# Residue replacements in a nanobody against a bacterial DUF2283 domain-containing protein

Target, DUF2283 domain-containing protein: MTIEYSKEADAIYVYFKEEFVAKSKEIEDGVVIDFDEKGQLIGIEVLDVSQRFSLSDIVNVNIENLPVEAVSK

Starting nanobody, numbered sequentially along its chain: EVQLQASGGGLVQAGGSLRLSCAASGRTFSIKQMAWFRQAPGKEREFVTAIEWTGGSTSYTDSVKGRFTISRDNAKNTVYLEMNSLKPEDTAVYYCATALFRFNLDNFKESYVDYWGQGTQVTVSS

The predicted pose of the binder on its target:
Amino acid sequence: MTIEYSKEADAIYVYFKEEFVAKSKEIEDGVVIDFDEKGQLIGIEVLDVSQRFSLSDIVNVNIENLPVEAVSK
Amino acid sequence: EVQLQASGGGLVQAGGSLRLSCAASGRTFSIKQMAWFRQAPGKEREFVTAIEWTGGSTSYTDSVKGRFTISRDNAKNTVYLEMNSLKPEDTAVYYCATALFRFNLDNFKESYVDYWGQGTQVTVSS
């Protein structure tokens, strides 16, 4: 999973997969979901990031409740 | 990284037509928008047209509406600029460009561009 930030766009993009975007849907103003040809999620773009979050909040990523077997390896 | 290769420029008489191509390579899955800019001698580089990679929505600067058409071929990672009814005022170096984020396509700014291609010269004689 890759998270990219653009100051010029005032946006973040979250890549769940590195695949070509076949279809996109703006689910609300400034939130776009990208899908592959099978309708599976590949990425999310969030606009107006400076109005929604502080950048220090975004740089701290926590993944909670991961299976112990997956983490202990 | 995305690399862009523009081609198709040349010398053409006024009223004529040309088709430019811009082939993308590298991390092409990251492309969200593609655009064409042009720079005439002694002038600043200006926006010509842009296209949304996925939905195919387009925007054109007023001076080229009805004469120029941007299109894309996703299978070849290529955008095209079909230029018809060319005028001497269209003489410029044409640059293809890509953005990795979604911007408003109207009045697409140079600062939105993440990667530039090499220019291709278009010369329109009267």
């Amino acid at each position: 999973m890759t998270i990219e930030y653009s100051k010029e766009a005032d946006a973040i993009y979250v890549y769940f997969k590195e695949e070509f975007v076949a279809k996109s849907k703006e689910i609300e103003d400034g939130v776009v979901i990208d899908f592959d040809e099978k309708g599976q999620l590949i990425g999310i773009e969030v606009l107006d990031v400076s109005q929604r979050f502080s950048l220090s909040d975004i740089v701290n990523v926590n993944i909670e409740n991961l299976p112990v077997e997956a983490v202990s390896k | 990284e995305v690399q862009l290769q523009a081609s198709g420029g040349g010398l053409v008489q006024a009223g004529g037509s040309l088709r430019l191509s811009c082939a993308a390579s590298g991390r092409t899955f990251s492309i969200k928008q593609m655009a064409w800019f042009r720079q005439a001698p002694g002038k600043e580089r200006e926006f010509v047209t842009a296209i949304e990679w996925t939905g195919g929505s387009t925007s054109y600067t007023d001076s080229v509406k009805g004469r120029f058409t941007i299109s894309r071929d996703n299978a070849k990672n290529t955008v095209y600029l079909e230029m018809n009814s060319l005028k001497p005022e269209d003489t410029a170096v044409y640059y293809c460009a890509t953005a990795l984020f979604r911007f408003n396509l109207d009045n697409f700014k140079e600062s939105y561009v993440d990667y530039w291609g090499q220019g291709t010269q278009v010369t329109v004689s009267s």

All structures and binding outcomes described here were predicted rather than measured.

## Phe103 to Tyr

Replacing Phe103 with Tyr in CDR3 gave a mutant expected to be a stronger binder than the starting nanobody. Both rings lay against the target's loop residues Glu8 and Ala9, but tyrosine added a hydrogen bond to the Ala9 backbone, which may explain the gain. Although the binder's Phe101 lost contact with target Glu45, this mutant became the working design.

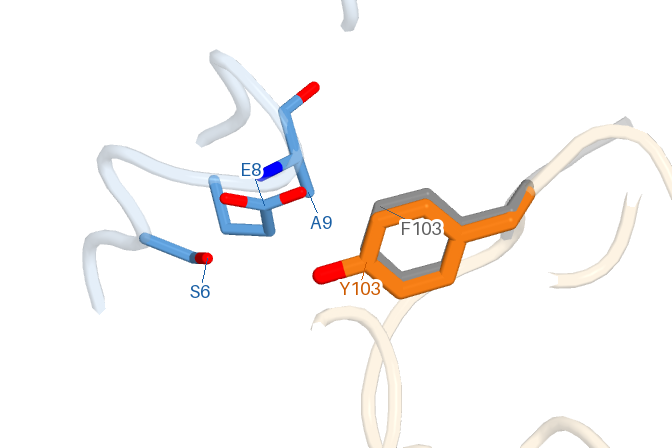
Phe103 to Tyr beside target Ser6, Glu8 and Ala9, with the old side chain gray, the new one orange and target residues blue. In every panel, a dashed line is a polar contact in that particular model; a bond that most other predictions lack is treated as absent in the text.

## Phe101 to His

With Phe101 changed to His in CDR3, the nanobody was expected to be a much weaker binder than the working design. Phenylalanine had covered target Glu4, Tyr5, Ser6, Ala9, Ala11, Ile12 and Tyr13, whereas the mutant could not be placed reliably. This mostly strand-borne patch probably needed a more hydrophobic ring than histidine offered.

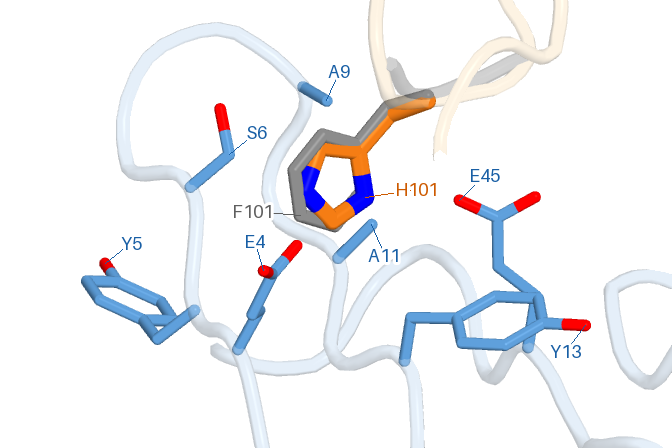
Phe101 to His among target Glu4, Tyr5, Ser6, Ala9, Ala11, Tyr13 and Glu45.

## Phe29 to Ile, Lys32 to Tyr and Thr54 to Ser

Phe29 to Ile and Lys32 to Tyr in CDR1, combined with Thr54 to Ser in CDR2, produced a much weaker expected binder. Phe29 had rested on target Tyr15, Glu18 and Glu19, Lys32 had engaged target Tyr13 and Tyr15, and Thr54 had met target Val21 and Lys23. No dependable binding mode emerged, and no single replacement could be blamed.

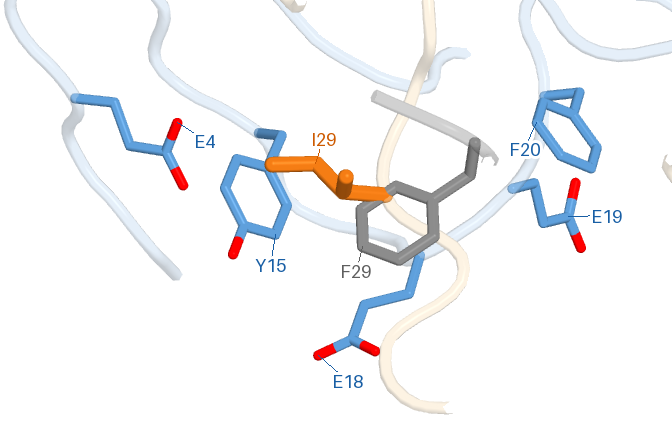
Phe29 to Ile near target Glu4, Tyr15, Glu18, Glu19 and Phe20.

## Trp53 to Phe

Changing Trp53 to Phe in CDR2 left expected binding about the same. Tryptophan had leaned on target Phe20, while the smaller ring made no consistent contact, suggesting that this interaction contributed little. The working design kept Trp53.

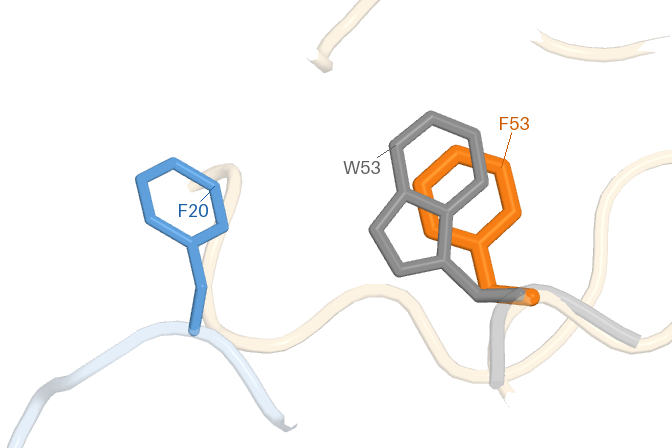
Trp53 to Phe near target Phe20.

## Ser30 to Asn

The mutant with Ser30 changed to Asn in CDR1 was expected to be a weaker binder. Both side chains lay against target Tyr15, so the contacts did not explain the decline.

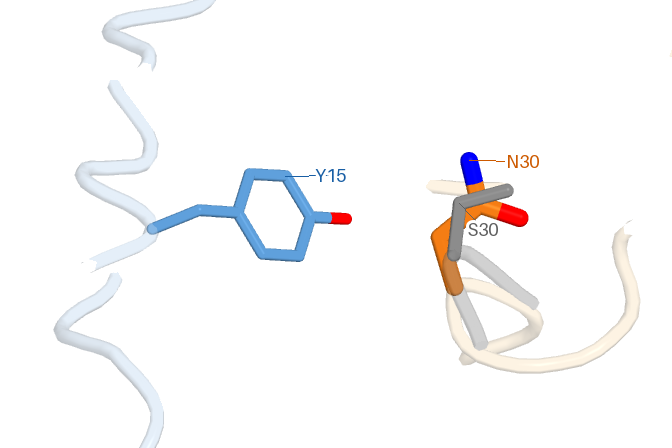
Ser30 to Asn beside target Tyr15.

## Lys32 to Leu

Replacing Lys32 with Leu in CDR1 yielded a much weaker expected binder. Lysine had packed against target Tyr13 and hydrogen-bonded to target Tyr15, and without it the complex could not be modelled with confidence. Its long, flexible chain and charged tip probably served both tyrosines in a way leucine could not. The earlier mutant carrying Tyr32 had also lacked this combination.

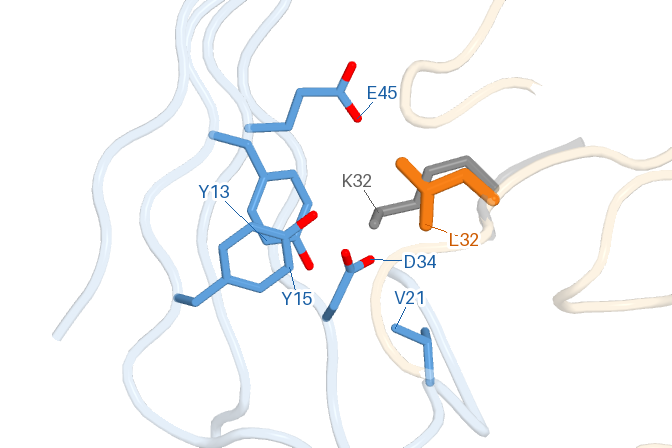
Lys32 to Leu near target Tyr13, Tyr15, Val21, Asp34 and Glu45.

## Arg27 to Tyr, Ser30 to Asp and Tyr103 to Ser

A much weaker binder was expected when Arg27 to Tyr and Ser30 to Asp in CDR1 accompanied Tyr103 to Ser in CDR3. These replacements removed the arginine paired with target Glu18, put a negative charge beside target Tyr15 and took the ring away from target Glu8 and Ala9. The mutant's placement was uncertain, and the individual effects could not be separated.

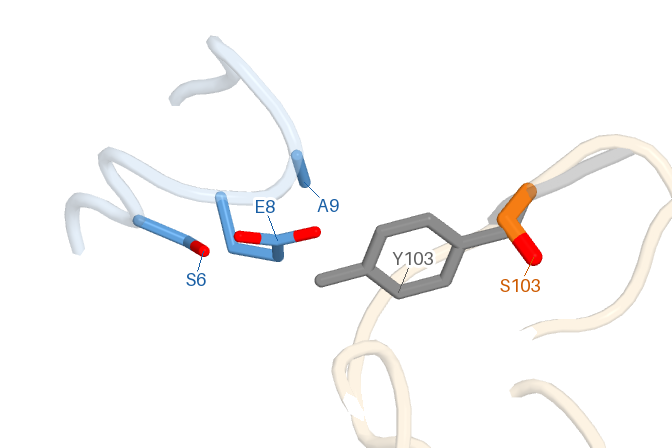
Tyr103 to Ser near target Ser6, Glu8 and Ala9, with the mutant laid onto the earlier design's pose.

## Arg27 to Tyr, Thr28 to Ser and Phe29 to Arg

Together, Arg27 to Tyr, Thr28 to Ser and Phe29 to Arg in CDR1 made little difference to expected binding. Tyr27 and Ser28 only grazed target Glu18, ending the salt bridge there, while Arg29 traded phenylalanine's packing for a salt bridge with target Glu4. The binder's Ala24 reached target Phe20, and its Ser30 and Trp53 hydrogen-bonded to the backbones of target Glu19 and Val21, respectively. Gains and losses apparently balanced, and the replacements were not retained.

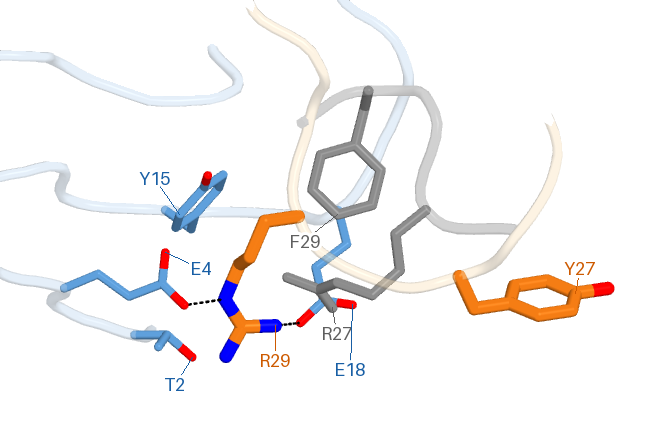
Phe29 to Arg and Arg27 to Tyr near target Thr2, Glu4, Tyr15 and Glu18, with the old binder laid onto the new pose.

## Thr28 to Tyr

Thr28 to Tyr in CDR1 was expected to make the nanobody a weaker binder. Tyrosine packed against target Phe20, which threonine had only brushed, and the binder's Thr54 gained a hydrogen bond to target Ser24. These added contacts left the loss unexplained.

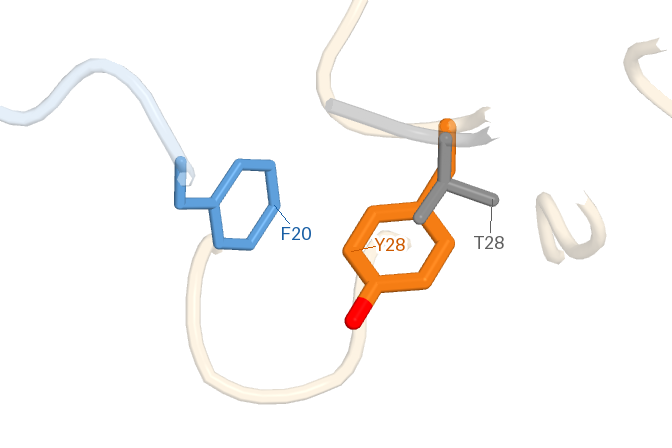
Thr28 to Tyr beside target Phe20.

## Thr28 to Val

With Thr28 changed to Val, the mutant was expected to bind about as well as the working design. Valine also made fuller contact with target Phe20, and the binder's Phe101 regained target Glu45. Packing on Phe20 from this position thus seemed to offer little, and Thr28 stayed.

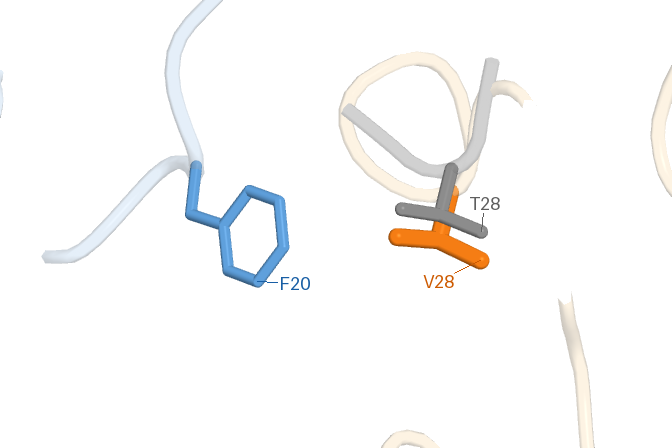
Thr28 to Val beside target Phe20.

## Thr54 to Asp, Arg102 to Asn and Tyr103 to Phe

Thr54 to Asp in CDR2, with Arg102 to Asn and Tyr103 to Phe in CDR3, gave a much weaker expected binder. No reliable complex was predicted. Arg102 had formed salt bridges with target Asp34 and Glu45, hydrogen-bonded to target Ser24 and packed against target Val32. Losing its charge was a plausible cause, though Asp54 could also have contributed. Phe103 had been tolerated in the starting nanobody.

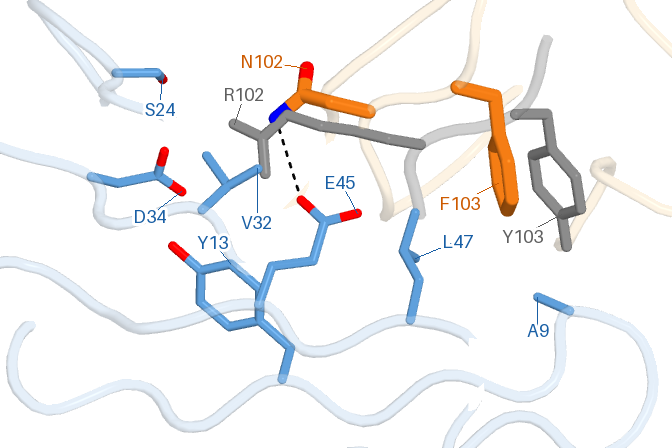
Arg102 to Asn and Tyr103 to Phe near target Ala9, Tyr13, Ser24, Val32, Asp34, Glu45 and Leu47.

## Thr54 to Gly

The mutant carrying Thr54 to Gly in CDR2 was expected to be a stronger binder. Threonine's packing on target Val21 and Lys23 gave way to a backbone-to-backbone hydrogen bond with target Ser24, suggesting that removing the side chain let the loop approach this strand. The binder's Trp53 gained contact with target Val21 and its Phe101 with target Glu45, while its Arg27 lost the salt bridge to target Glu18. Gly54 joined Tyr103 in the working design.

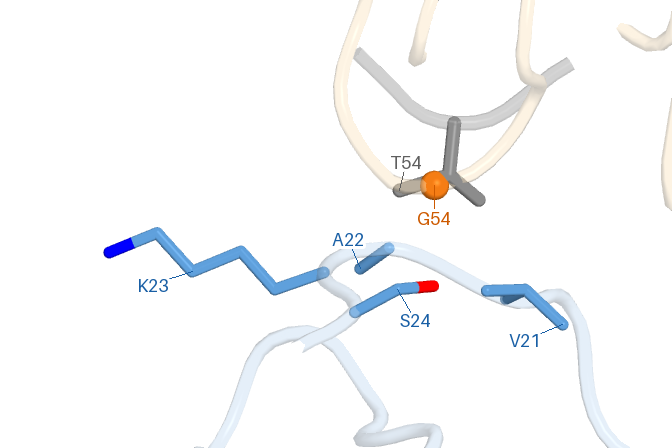
Thr54 to Gly beside target Val21, Ala22, Lys23 and Ser24.

## Tyr103 to Leu

Changing Tyr103 to Leu led to a much weaker expected binder. Leucine scarcely reached target Ala9 and kept neither tyrosine's backbone hydrogen bond there nor its packing on target Glu8. The binder's Trp53, Gly54 and Ser111 also lost their interactions with target Val21, Ser24 and Glu8, respectively. An aromatic ring here probably helped seat the whole nanobody.

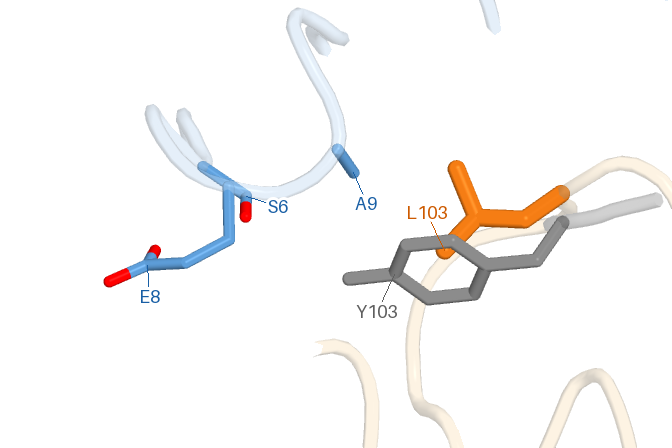
Tyr103 to Leu near target Ser6, Glu8 and Ala9.

## Phe29 to His, Ser30 to Tyr and Phe101 to Trp

Phe29 to His and Ser30 to Tyr in CDR1, plus Phe101 to Trp in CDR3, were expected to make a much weaker binder. His29 and Tyr30 both hydrogen-bonded to target Glu18, and Tyr30 took over the packing on target Tyr15 that position 29 lost. Trp101 kept phenylalanine's contacts except target Glu45. The larger rings may have fitted poorly, but the contacts did not identify a cause.

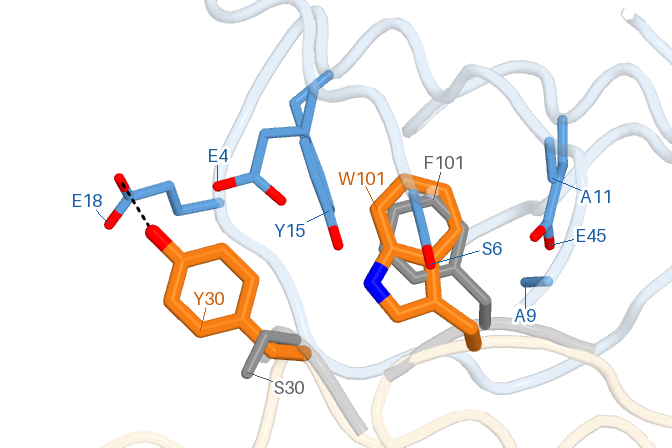
Phe101 to Trp and Ser30 to Tyr near target Glu4, Ser6, Ala9, Ala11, Tyr15, Glu18 and Glu45.

## Gly54 to Trp

After Gly54 was replaced with Trp, a much weaker binder was expected. The indole spread across target Val21, Ala22, Lys23 and Ser24, but the backbone hydrogen bond to Ser24 disappeared. The binder's Trp53 lost target Val21 and its Phe101 lost target Glu45, although its Arg27 recovered target Glu18. Close backbone approach appeared to matter more here than side-chain coverage.

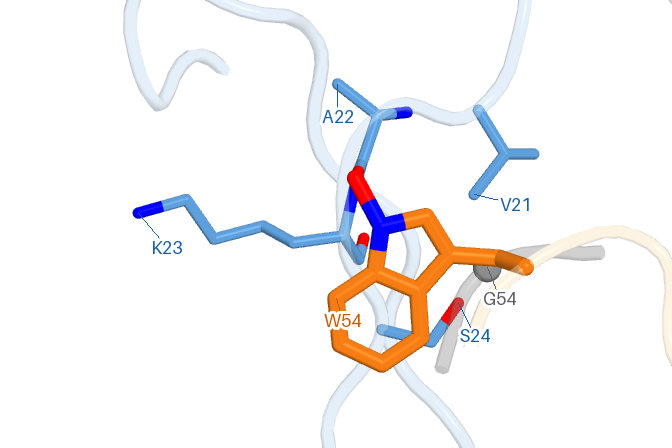
Gly54 to Trp beside target Val21, Ala22, Lys23 and Ser24.

## Phe29 to Tyr, Ser30 to Ala and Glu52 to Asp

Combining Phe29 to Tyr and Ser30 to Ala in CDR1 with Glu52 to Asp in CDR2 gave a mutant expected to be a stronger binder. Tyr29 preserved the packing on target Tyr15, Glu18 and Glu19, and Ala30 settled against Tyr15, which serine had by then only skimmed. Position 52 made no lasting target contact before or after. No replacement could be credited alone, and all three entered the working design.

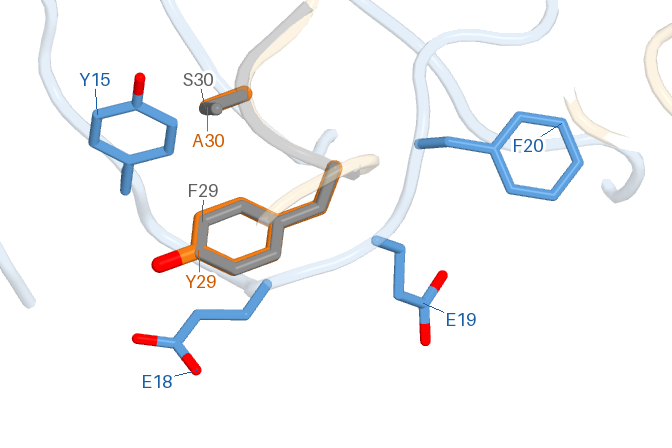
Phe29 to Tyr and Ser30 to Ala near target Tyr15, Glu18, Glu19 and Phe20.

## Arg102 to Tyr

Replacing Arg102 with Tyr resulted in a much weaker expected binder. Tyrosine hydrogen-bonded to target Ser24 and Asp34 and kept contact with target Val32 and Glu45, but could not reproduce arginine's salt bridges. The binder's Trp53 and Gly54 also lost their hold on target Val21 and Ser24. As the mutant carrying Asn102 had hinted, this acidic site probably required a positive charge.

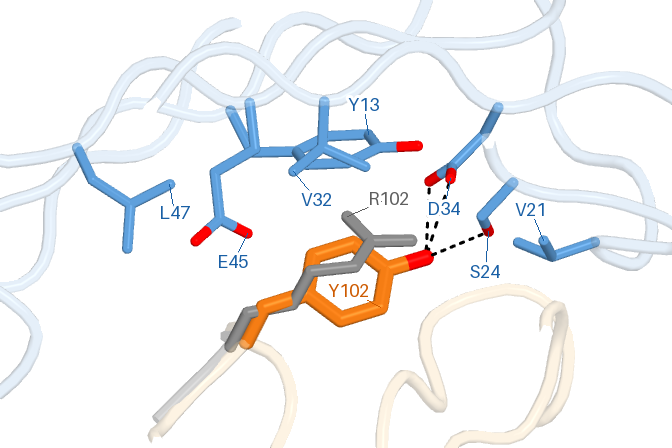
Arg102 to Tyr near target Tyr13, Val21, Ser24, Val32, Asp34, Glu45 and Leu47.

## The resulting design and the target's preferences

The best design carried Tyr29, Ala30, Asp52, Gly54 and Tyr103. It was expected to be a much stronger binder than the starting nanobody, and its interface was modelled confidently.

Final sequence: EVQLQASGGGLVQAGGSLRLSCAASGRTYAIKQMAWFRQAPGKEREFVTAIDWGGGSTSYTDSVKGRFTISRDNAKNTVYLEMNSLKPEDTAVYYCATALFRYNLDNFKESYVDYWGQGTQVTVSS

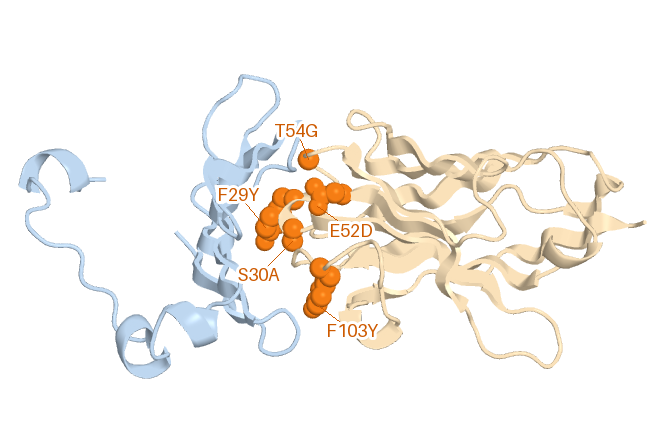
The final complex, with the target pale blue, the binder pale orange and side chains differing from the start as orange spheres.

The predictions favored three binder side chains as anchors: hydrophobic Phe101 on the target patch around Ala11 and Tyr13, positively charged Arg102 against target Asp34 and Glu45, and Lys32 against target Tyr13 and Tyr15. They also favored an aromatic ring at binder position 103, beside target Glu8 and Ala9. Tyrosine did best there, although its hydrogen bond was absent from the final model.

Small residues were preferred elsewhere in the binder: Gly54 allowed backbone pairing with target Ser24, and Ala30 sat against target Tyr15 alongside Tyr29, though the latter two were tested only within a combination. The binder's Arg27 seemed less critical, having switched from target Glu18 to Glu4.

The predictions argued against histidine at binder position 101, leucine at 32 or 103, a neutral residue at 102, and enlarging 28 to tyrosine, 30 to asparagine or 54 to tryptophan. Extra contact alone was no assurance of stronger predicted binding.